Target, ferredoxin: MTYVIAEPCVDVLDKACIEECPVDCIYEGGRMLYIHPDECVDCGACEPVCPVEAIYYEDDVPDEWAAYTKANVDFFDELGSPGGAAKVGKVDRDVEPVSSLPPQGE

Starting nanobody (numbered sequentially along the chain): EVQLVESGGGLVQPGGSLTLSCAASGSISSINFLAWYRQAPGKKRELVAGIGSRGRTAYMDSVKGRFTISRDNAKNSVYLQMNSLRAEDTAVYYCAALRYDRELRFYWGQGTLVTVSS

A model of the two together, with the target as the first chain:
């Protein structure tokens, strides 16, 4: 079980969650931030600091955003598990459904 | 207001073992993340091992397979079993707790010195 970043983060990328993650498992993609499902220790520190309420415990992800659970897994298919987002920096790409999503928040 | 008290540090030979203990005190409903950090002379403080409320763990690469973090929620305690100690493990080890109390806060112990020397 892990925490999941969902659609409200797309094109916002506030990053308060990154500052609060004690194991640095939240990675920056092109349009969204992604939580590494294997590096996350389920502490929940990231959830209350998100100003757009984009972060959910996996079991609590709204049905309309169920695809984001998979997106937070798929982002890491090529990247693997680096052991910390600071080692990697921004990865200028996204995965579905984010890649096909129209621009959010004008 | 989480108070943390470490114990178990000391002088040990390379290849030896130590168990660090940390007792949490104060009025808390839950502790979201418990961890051991260390700081060697001239180095930045670094996460050694952490454990979440559901028992998931994280370890720095250089200690995987040698160190084991555990928690005893009934005693509000966290432990670090350190095996196969090396000279580079010499540092002050700090117990840390992350708790949400109207805001997220880290609480730190005073530290316990571990020296690995022949």
């Amino acid at each position: 079980m892990t925490y999941v970043i969902a659609e409200p983060c797309v094109d916002v990328l506030d990053k308060a969650c990154i500052e609060e993650c004690p194991v640095d498992c939240i990675y920056e993609g092109g349009r969204m931030l992604y939580i590494h499902p294997d590096e996350c220790v389920d502490c929940g520190a990231c959830e209350p600091v998100c100003p757009v309420e984009a972060i959910y415990y996996e079991d609590d992800v709204p049905d309309e955003w169920a695809a984001y659970t998979k997106a937070n897994v798929d982002f890491f298919d090529e990247l693997g598990s680096p052991g910390g987002a600071a080692k990697v920096g921004k990865v200028d790409r996204d995965v579905e459904p984010v890649s096909s999503l129209p621009p959010q928040g004008e | 207001e989480v108070q943390l008290v470490e114990s178990g540090g000391g002088l040990v030979q390379p290849g030896g073992s130590l168990t660090l203990s940390c007792a949490a005190s104060g009025s808390i409903s839950s502790i979201n993340f418990l961890a051991w950090y260390r700081q060697a002379p001239g180095k930045k403080r670094e996460l050694v091992a952490g454990i979440g409320s559901r028992g998931r763990t994280a370890y720095m690469d250089s200690v995987k397979g040698r160190f084991t973090i555990s928690r005893d929620n009934a005693k509000n305690s966290v432990y670090l079993q350190m095996n196969s100690l090396r000279a580079e493990d010499t540092a002050v080890y700090y117990c840390a707790a992350l708790r949400y109390d109207r805001e997220l806060r880290f609480y730190w112990g005073q530290g316990t010195l571990v020296t690995v020397s022949s």

All structures and binding effects here are computed predictions, not measurements.

## Trial 1

What does Arg56→Met do in the binder's CDR2 loop?

Result: Predicted binding is greatly reduced. Arg56 rests on target Val41 and hydrogen-bonds to the target backbone at Met1, Pro37, Asp38 and Cys40. Methionine cannot donate these bonds, which may explain why no reliable complex emerges. The starting nanobody remains the working design.

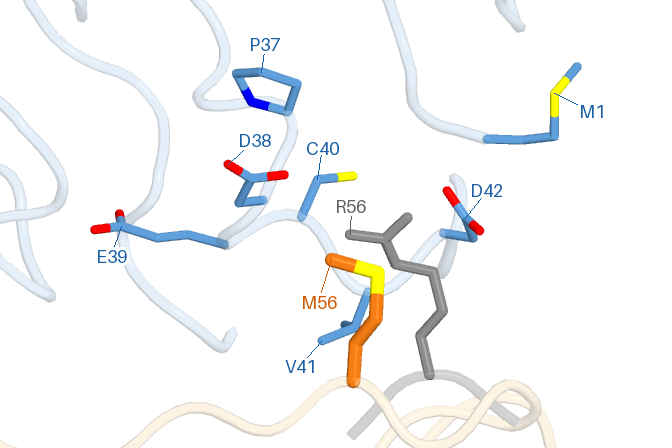
Arg56→Met beside target Met1 and Pro37 to Asp42, with the old side chain gray, the new orange and the target blue. Each close-up shows one of several predicted models, with close polar atoms joined by dashes; only those that persist from model to model count as bonds in the text.

## Trial 2

How does Thr57→Tyr + Leu98→Asn fare?

Result: It underperforms in silico. Thr57 in CDR2 only grazes target Val41, as Leu98 in CDR3 does target Cys43 and Ala45. The variant cannot be placed reliably, and such light contacts do not explain why.

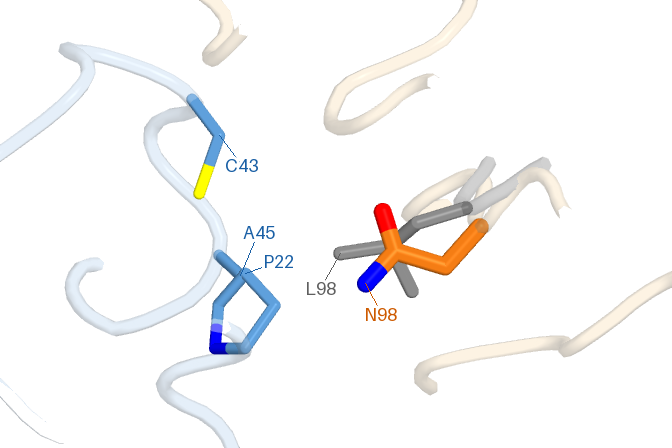
Leu98→Asn, overlaid on the earlier pose, near target Pro22, Cys43 and Ala45.

## Trial 3

What follows from Ser53→Arg in CDR2?

Result: Predicted binding is improved, and this becomes the working design. Serine merely brushes target Asp42, whereas the longer arginine hydrogen-bonds to target Tyr3. Its reach, and perhaps its positive charge near an acidic surface, seem to outweigh the loss of Arg56's bond to target Met1.

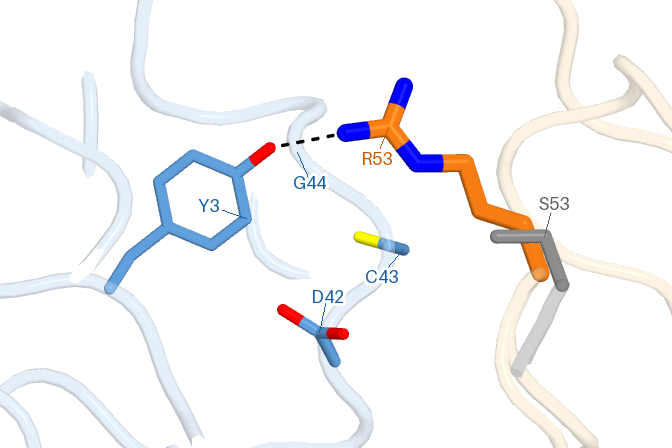
Ser53→Arg near target Tyr3 and Asp42.

## Trial 4

Does Arg53→Ile + Arg56→Ser help or hurt?

Result: It is expected to hurt badly. Isoleucine cannot hydrogen-bond to target Tyr3, and serine is probably too short to span the target backbone at Pro37, Asp38 and Cys40. No dependable pose is found.

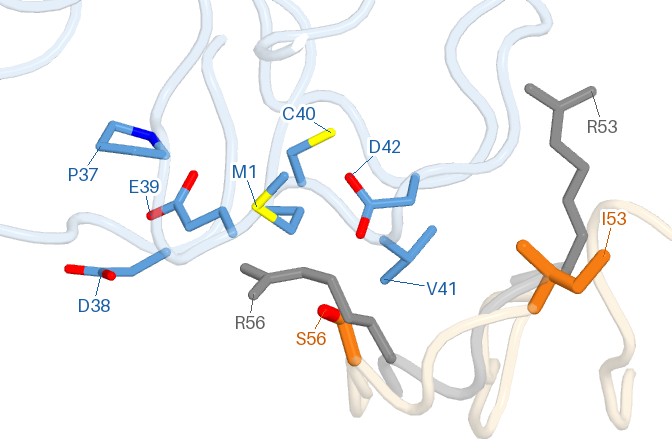
Arg53→Ile + Arg56→Ser with target Pro37 to Asp42.

## Trial 5

What about Gly52→Ser + Arg54→Asn + Tyr100→Arg?

Result: The variant underperforms severely in silico, with no clear placement. In the working design, Gly52 skims target Val41, Arg54 salt-bridges to target Asp42 and leans on target Tyr57, and CDR3's Tyr100 covers target Pro48. Crowding, lost charge pairing or lost ring packing could each contribute.

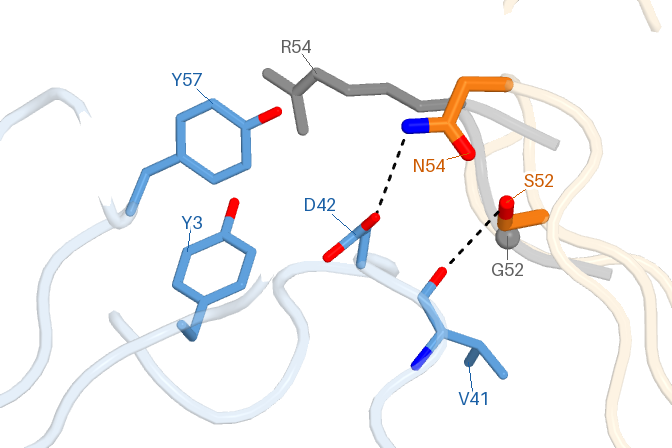
Gly52→Ser + Arg54→Asn near target Val41, Asp42 and Tyr57.

## Trial 6

How does CDR2 respond to Arg56→Phe + Ala58→Trp?

Result: Predicted binding is sharply reduced, and the pose is uncertain. Phenylalanine cannot replace arginine's hydrogen bonds to the target backbone, while tryptophan may be too large where Ala58 meets target Val23.

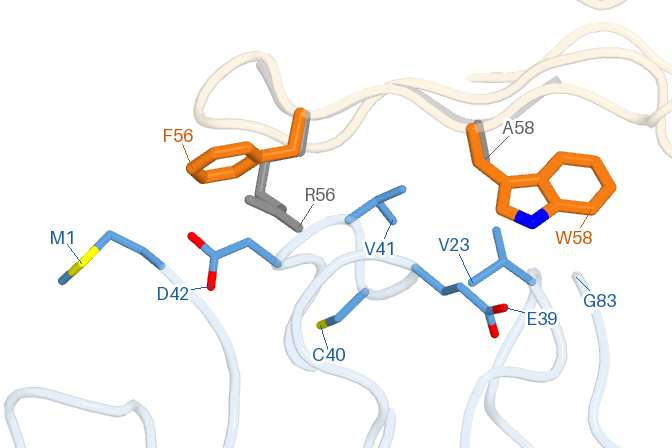
Arg56→Phe + Ala58→Trp near target Val23, Cys40 and Val41.

## Trial 7

What is the effect of Thr57→Ile + Leu104→Arg?

Result: The pair is expected to hurt greatly. Leu104 in CDR3 lies against target Glu20 and Ala45, while Thr57 hardly meets target Val41. Arginine might spoil that packing despite the nearby acid, but without a trustworthy pose or separate tests the cause stays open.

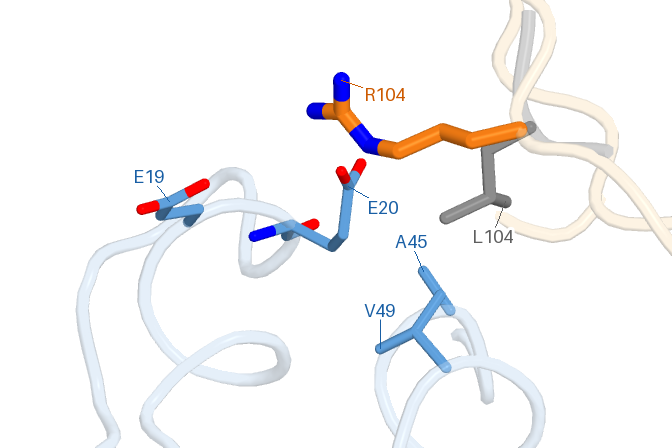
Leu104→Arg, overlaid on the earlier pose, near target Glu20 and Ala45.

## Trial 8

How does Phe33→Tyr + Thr57→Phe + Ala58→Val compare?

Result: It underperforms by a wide margin in silico and has no settled pose. Phe33 in CDR1 sits on target Pro22, Val23 and Val41, with Ala58 and, marginally, Thr57 sharing this nonpolar patch. An added hydroxyl or extra bulk may fit poorly there.

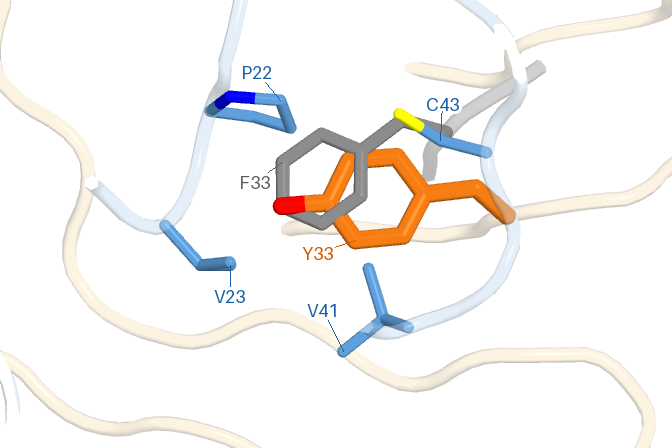
Phe33→Tyr near target Pro22, Val23 and Val41.

## Trial 9

What happens with Arg56→Ile + Leu98→Phe + Leu104→Tyr?

Result: Predicted binding is much reduced, leaving the complex unresolved. Isoleucine forfeits Arg56's hydrogen bonds. The larger rings may also disturb the fit of Leu98, which now rests on target Pro22, and of Leu104 on target Glu20 and Ala45.

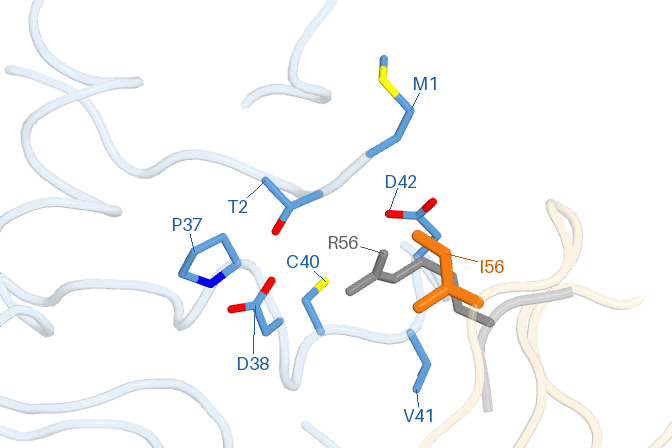
Arg56→Ile near target Pro37, Asp38 and Cys40.

## Trial 10

What does Arg56→Asn do alone?

Result: It is expected to hurt considerably, and no convincing pose appears. Asparagine can donate hydrogen bonds, but it is short and neutral. Engaging the target backbone at Pro37, Asp38 and Cys40 apparently takes length, positive charge or both.

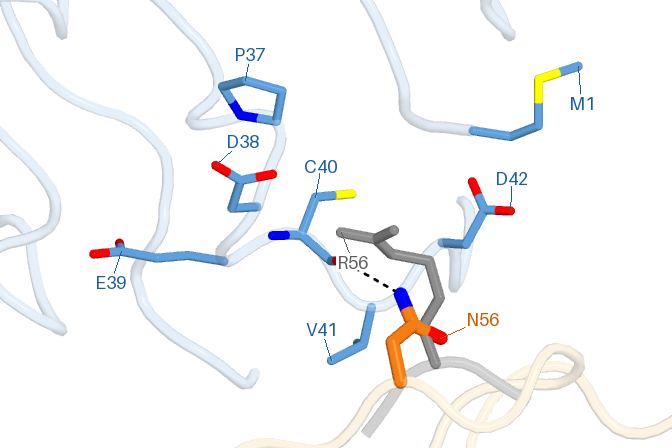
Arg56→Asn beside target Pro37 to Asp42.

## Trial 11

Does Ala58→Asn + Phe106→Trp help or hurt?

Result: It outperforms the working design in silico, and both substitutions are carried forward. Asn58 keeps the contact with target Val23 and adds a hydrogen bond to the backbone of target Glu39. In CDR3, Trp106 reaches target Pro22, where phenylalanine had no lasting contact. Either gain could offset Arg56's lost bond to target Asp38.

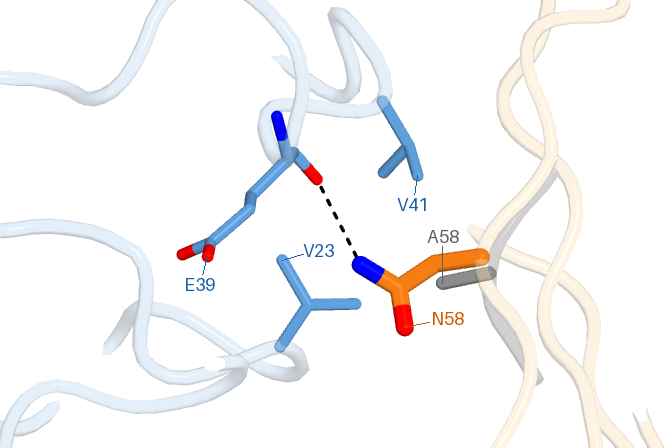
Ala58→Asn near target Val23, Glu39 and Val41.

## Trial 12

What comes of Arg53→Tyr + Thr57→Leu?

Result: Predicted binding is strongly reduced, with no reliable placement. The pair removes the arginine bonded to target Tyr3 and enlarges a residue at the edge of target Val41. Losing that bond or charge may matter, but neither substitution is tested alone.

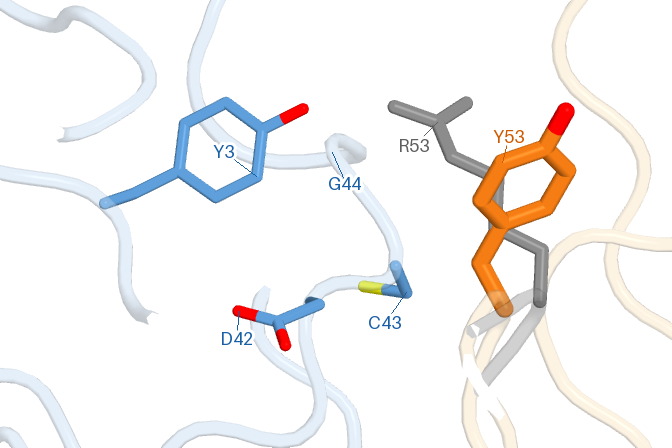
Arg53→Tyr near target Tyr3 and Asp42.

## Trial 13

How does Arg56→His + Leu98→Asp fare?

Result: It underperforms heavily in silico, and its pose is undetermined. Histidine, shorter and mostly neutral, probably cannot reproduce arginine's bonds to target Pro37 and Cys40. Aspartate brings a charge where leucine had nonpolar contact with target Pro22.

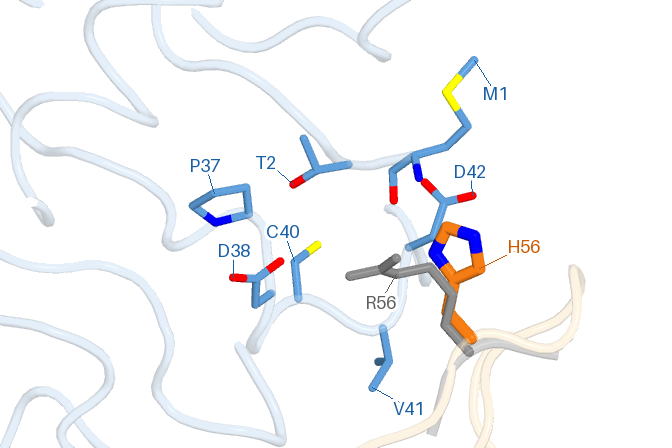
Arg56→His near target Pro37, Cys40 and Val41.

## Trial 14

What is the effect of Arg56→Leu?

Result: Predicted binding is reduced. Leucine preserves arginine's packing against target Val41 and Asp42 but loses the backbone hydrogen bonds to target Pro37 and Cys40. Packing alone thus appears to supply only part of what this position offers.

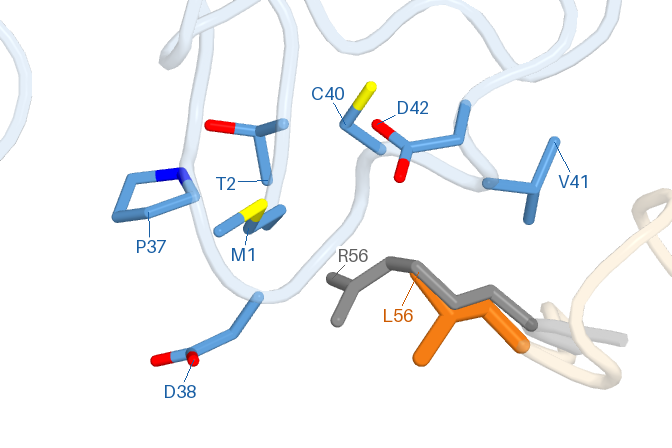
Arg56→Leu near target Pro37, Cys40, Val41 and Asp42.

## Trial 15

What follows from Trp106→Leu?

Result: It is expected to hurt. Tryptophan lies against target Pro22, whereas leucine finds no consistent contact. The broad ring probably provides reach and surface, suggesting that it contributes to the gain in trial 11.

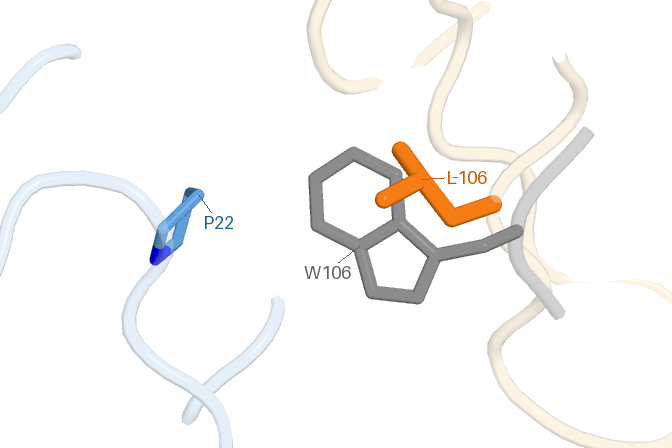
Trp106→Leu beside target Pro22.

## Trial 16

What does Arg54→Asn do by itself?

Result: Predicted binding is essentially unchanged, so the working design keeps Arg54. Asparagine trades contact with target Tyr57 for packing on target Val41 and Asp42 and a backbone hydrogen bond to target Cys40. Among other shifts, Arg56 regains its bond to target Asp38, while Asn58 loses its bond to target Glu39 and Leu47 leaves target Val23. Gains and losses seem to cancel.

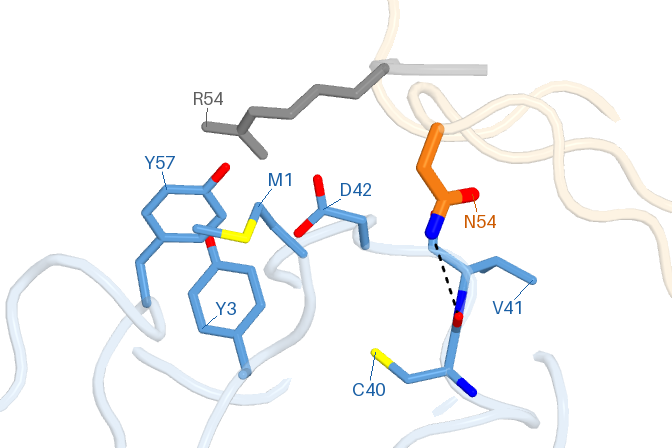
Arg54→Asn near target Cys40, Val41, Asp42 and Tyr57.

## Trial 17

How does Arg56→Lys + Thr57→Asp + Asp101→Ser compare?

Result: It outperforms in silico and becomes the working design. Lysine, also long and positive, keeps the bonds to target Pro37 and Cys40 and adds one to the backbone of target Met1. It lies against target Cys40 and Val41. Binder position 57 still only grazes target Val41, and position 101 in CDR3 has no stable contact before or after. The contacts point to lysine, but its contribution is not isolated.

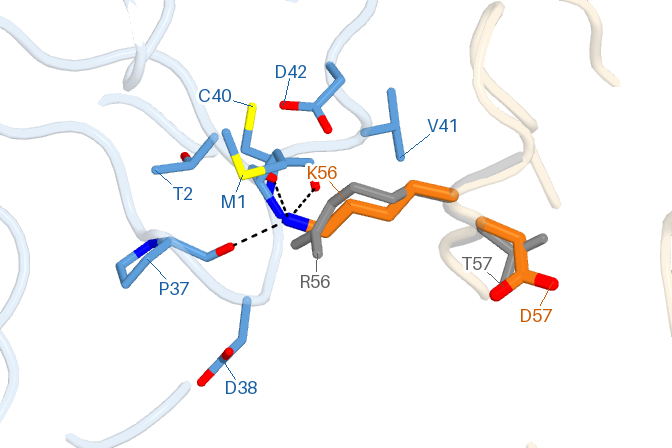
Arg56→Lys + Thr57→Asp near target Met1, Pro37, Cys40 and Val41.

## Trial 18

Does Arg54→Lys help or hurt?

Result: It is expected to hurt. Arginine's packing on target Tyr57 gives way to a hydrogen bond with that residue. Since asparagine is tolerated while packing elsewhere, surface contact may matter more here than charge.

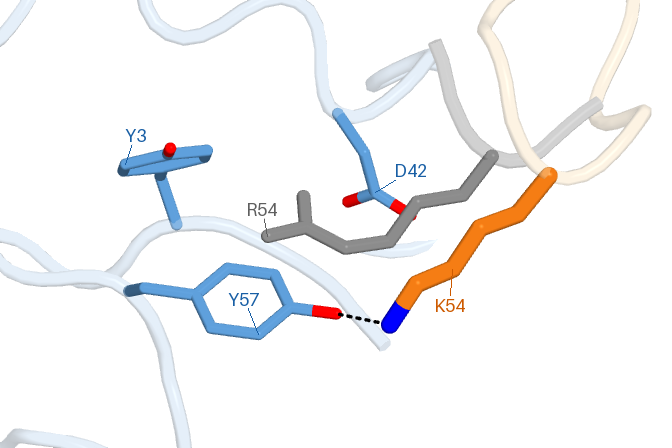
Arg54→Lys near target Tyr3, Asp42 and Tyr57.

## Trial 19

What happens with Phe33→Met + Arg53→Leu + Asp57→Trp?

Result: Predicted binding is reduced. Met33 retains target Pro22 and Val41 but swaps Val23 for Cys43. Leu53 loses arginine's by now faint contacts, and Trp57 only skims target Val41. Elsewhere, Asn32 loses its backbone bond to target Cys43, and Leu104 leaves target Glu20. Such losses seem to outweigh the gains, which include a salt bridge from Lys56 to target Asp42.

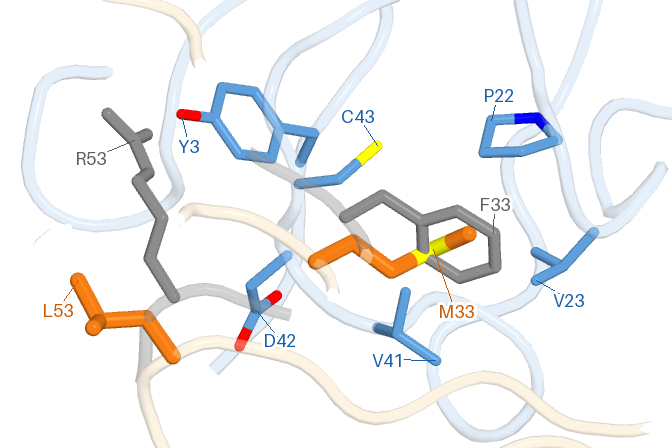
Phe33→Met + Arg53→Leu near target Tyr3, Pro22, Val23, Val41 and Cys43.

## The final design

The best design comes from trial 17 and far outperforms the start in silico. It carries Ser53→Arg + Arg56→Lys + Thr57→Asp + Ala58→Asn + Asp101→Ser + Phe106→Trp.

Final sequence: EVQLVESGGGLVQPGGSLTLSCAASGSISSINFLAWYRQAPGKKRELVAGIGRRGKDNYMDSVKGRFTISRDNAKNSVYLQMNSLRAEDTAVYYCAALRYSRELRWYWGQGTLVTVSS

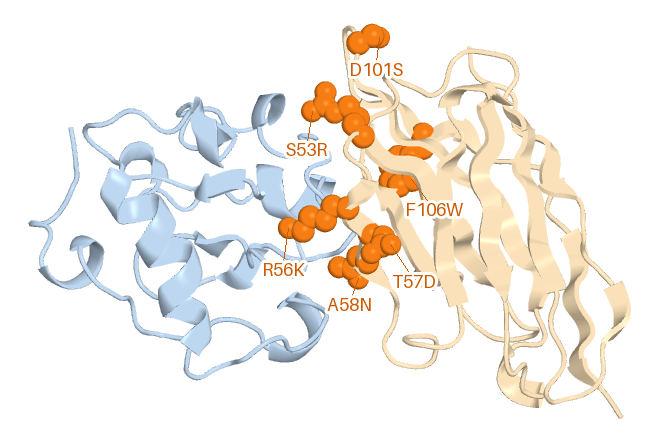
The final complex, with the target pale blue, the binder pale orange and the substituted side chains as orange spheres.

The predictions favor a long, positive hydrogen-bond donor, lysine or arginine, at binder position 56, facing the target backbone around Pro37 and Cys40. They also favor aromatic cover of the target's nonpolar patch, with Phe33 on Pro22, Val23 and Val41, and Trp106 on Pro22. Arginine is preferred at 53, although its final contacts are faint, and arginine or asparagine suits 54.

Binder Asn32 and Asn58 supply backbone hydrogen bonds to target Cys43 and Glu39. Binder Leu47, Tyr100 and Leu104 add packing, and framework Asp61 pairs with target Lys87.

The predictions argue most clearly against short or uncharged residues at 56, leucine at 106 and lysine at 54. Bulky nonpolar residues at binder position 57 and replacements at 33, 98, 100 or 104 also merit caution, though they appear only in combinations.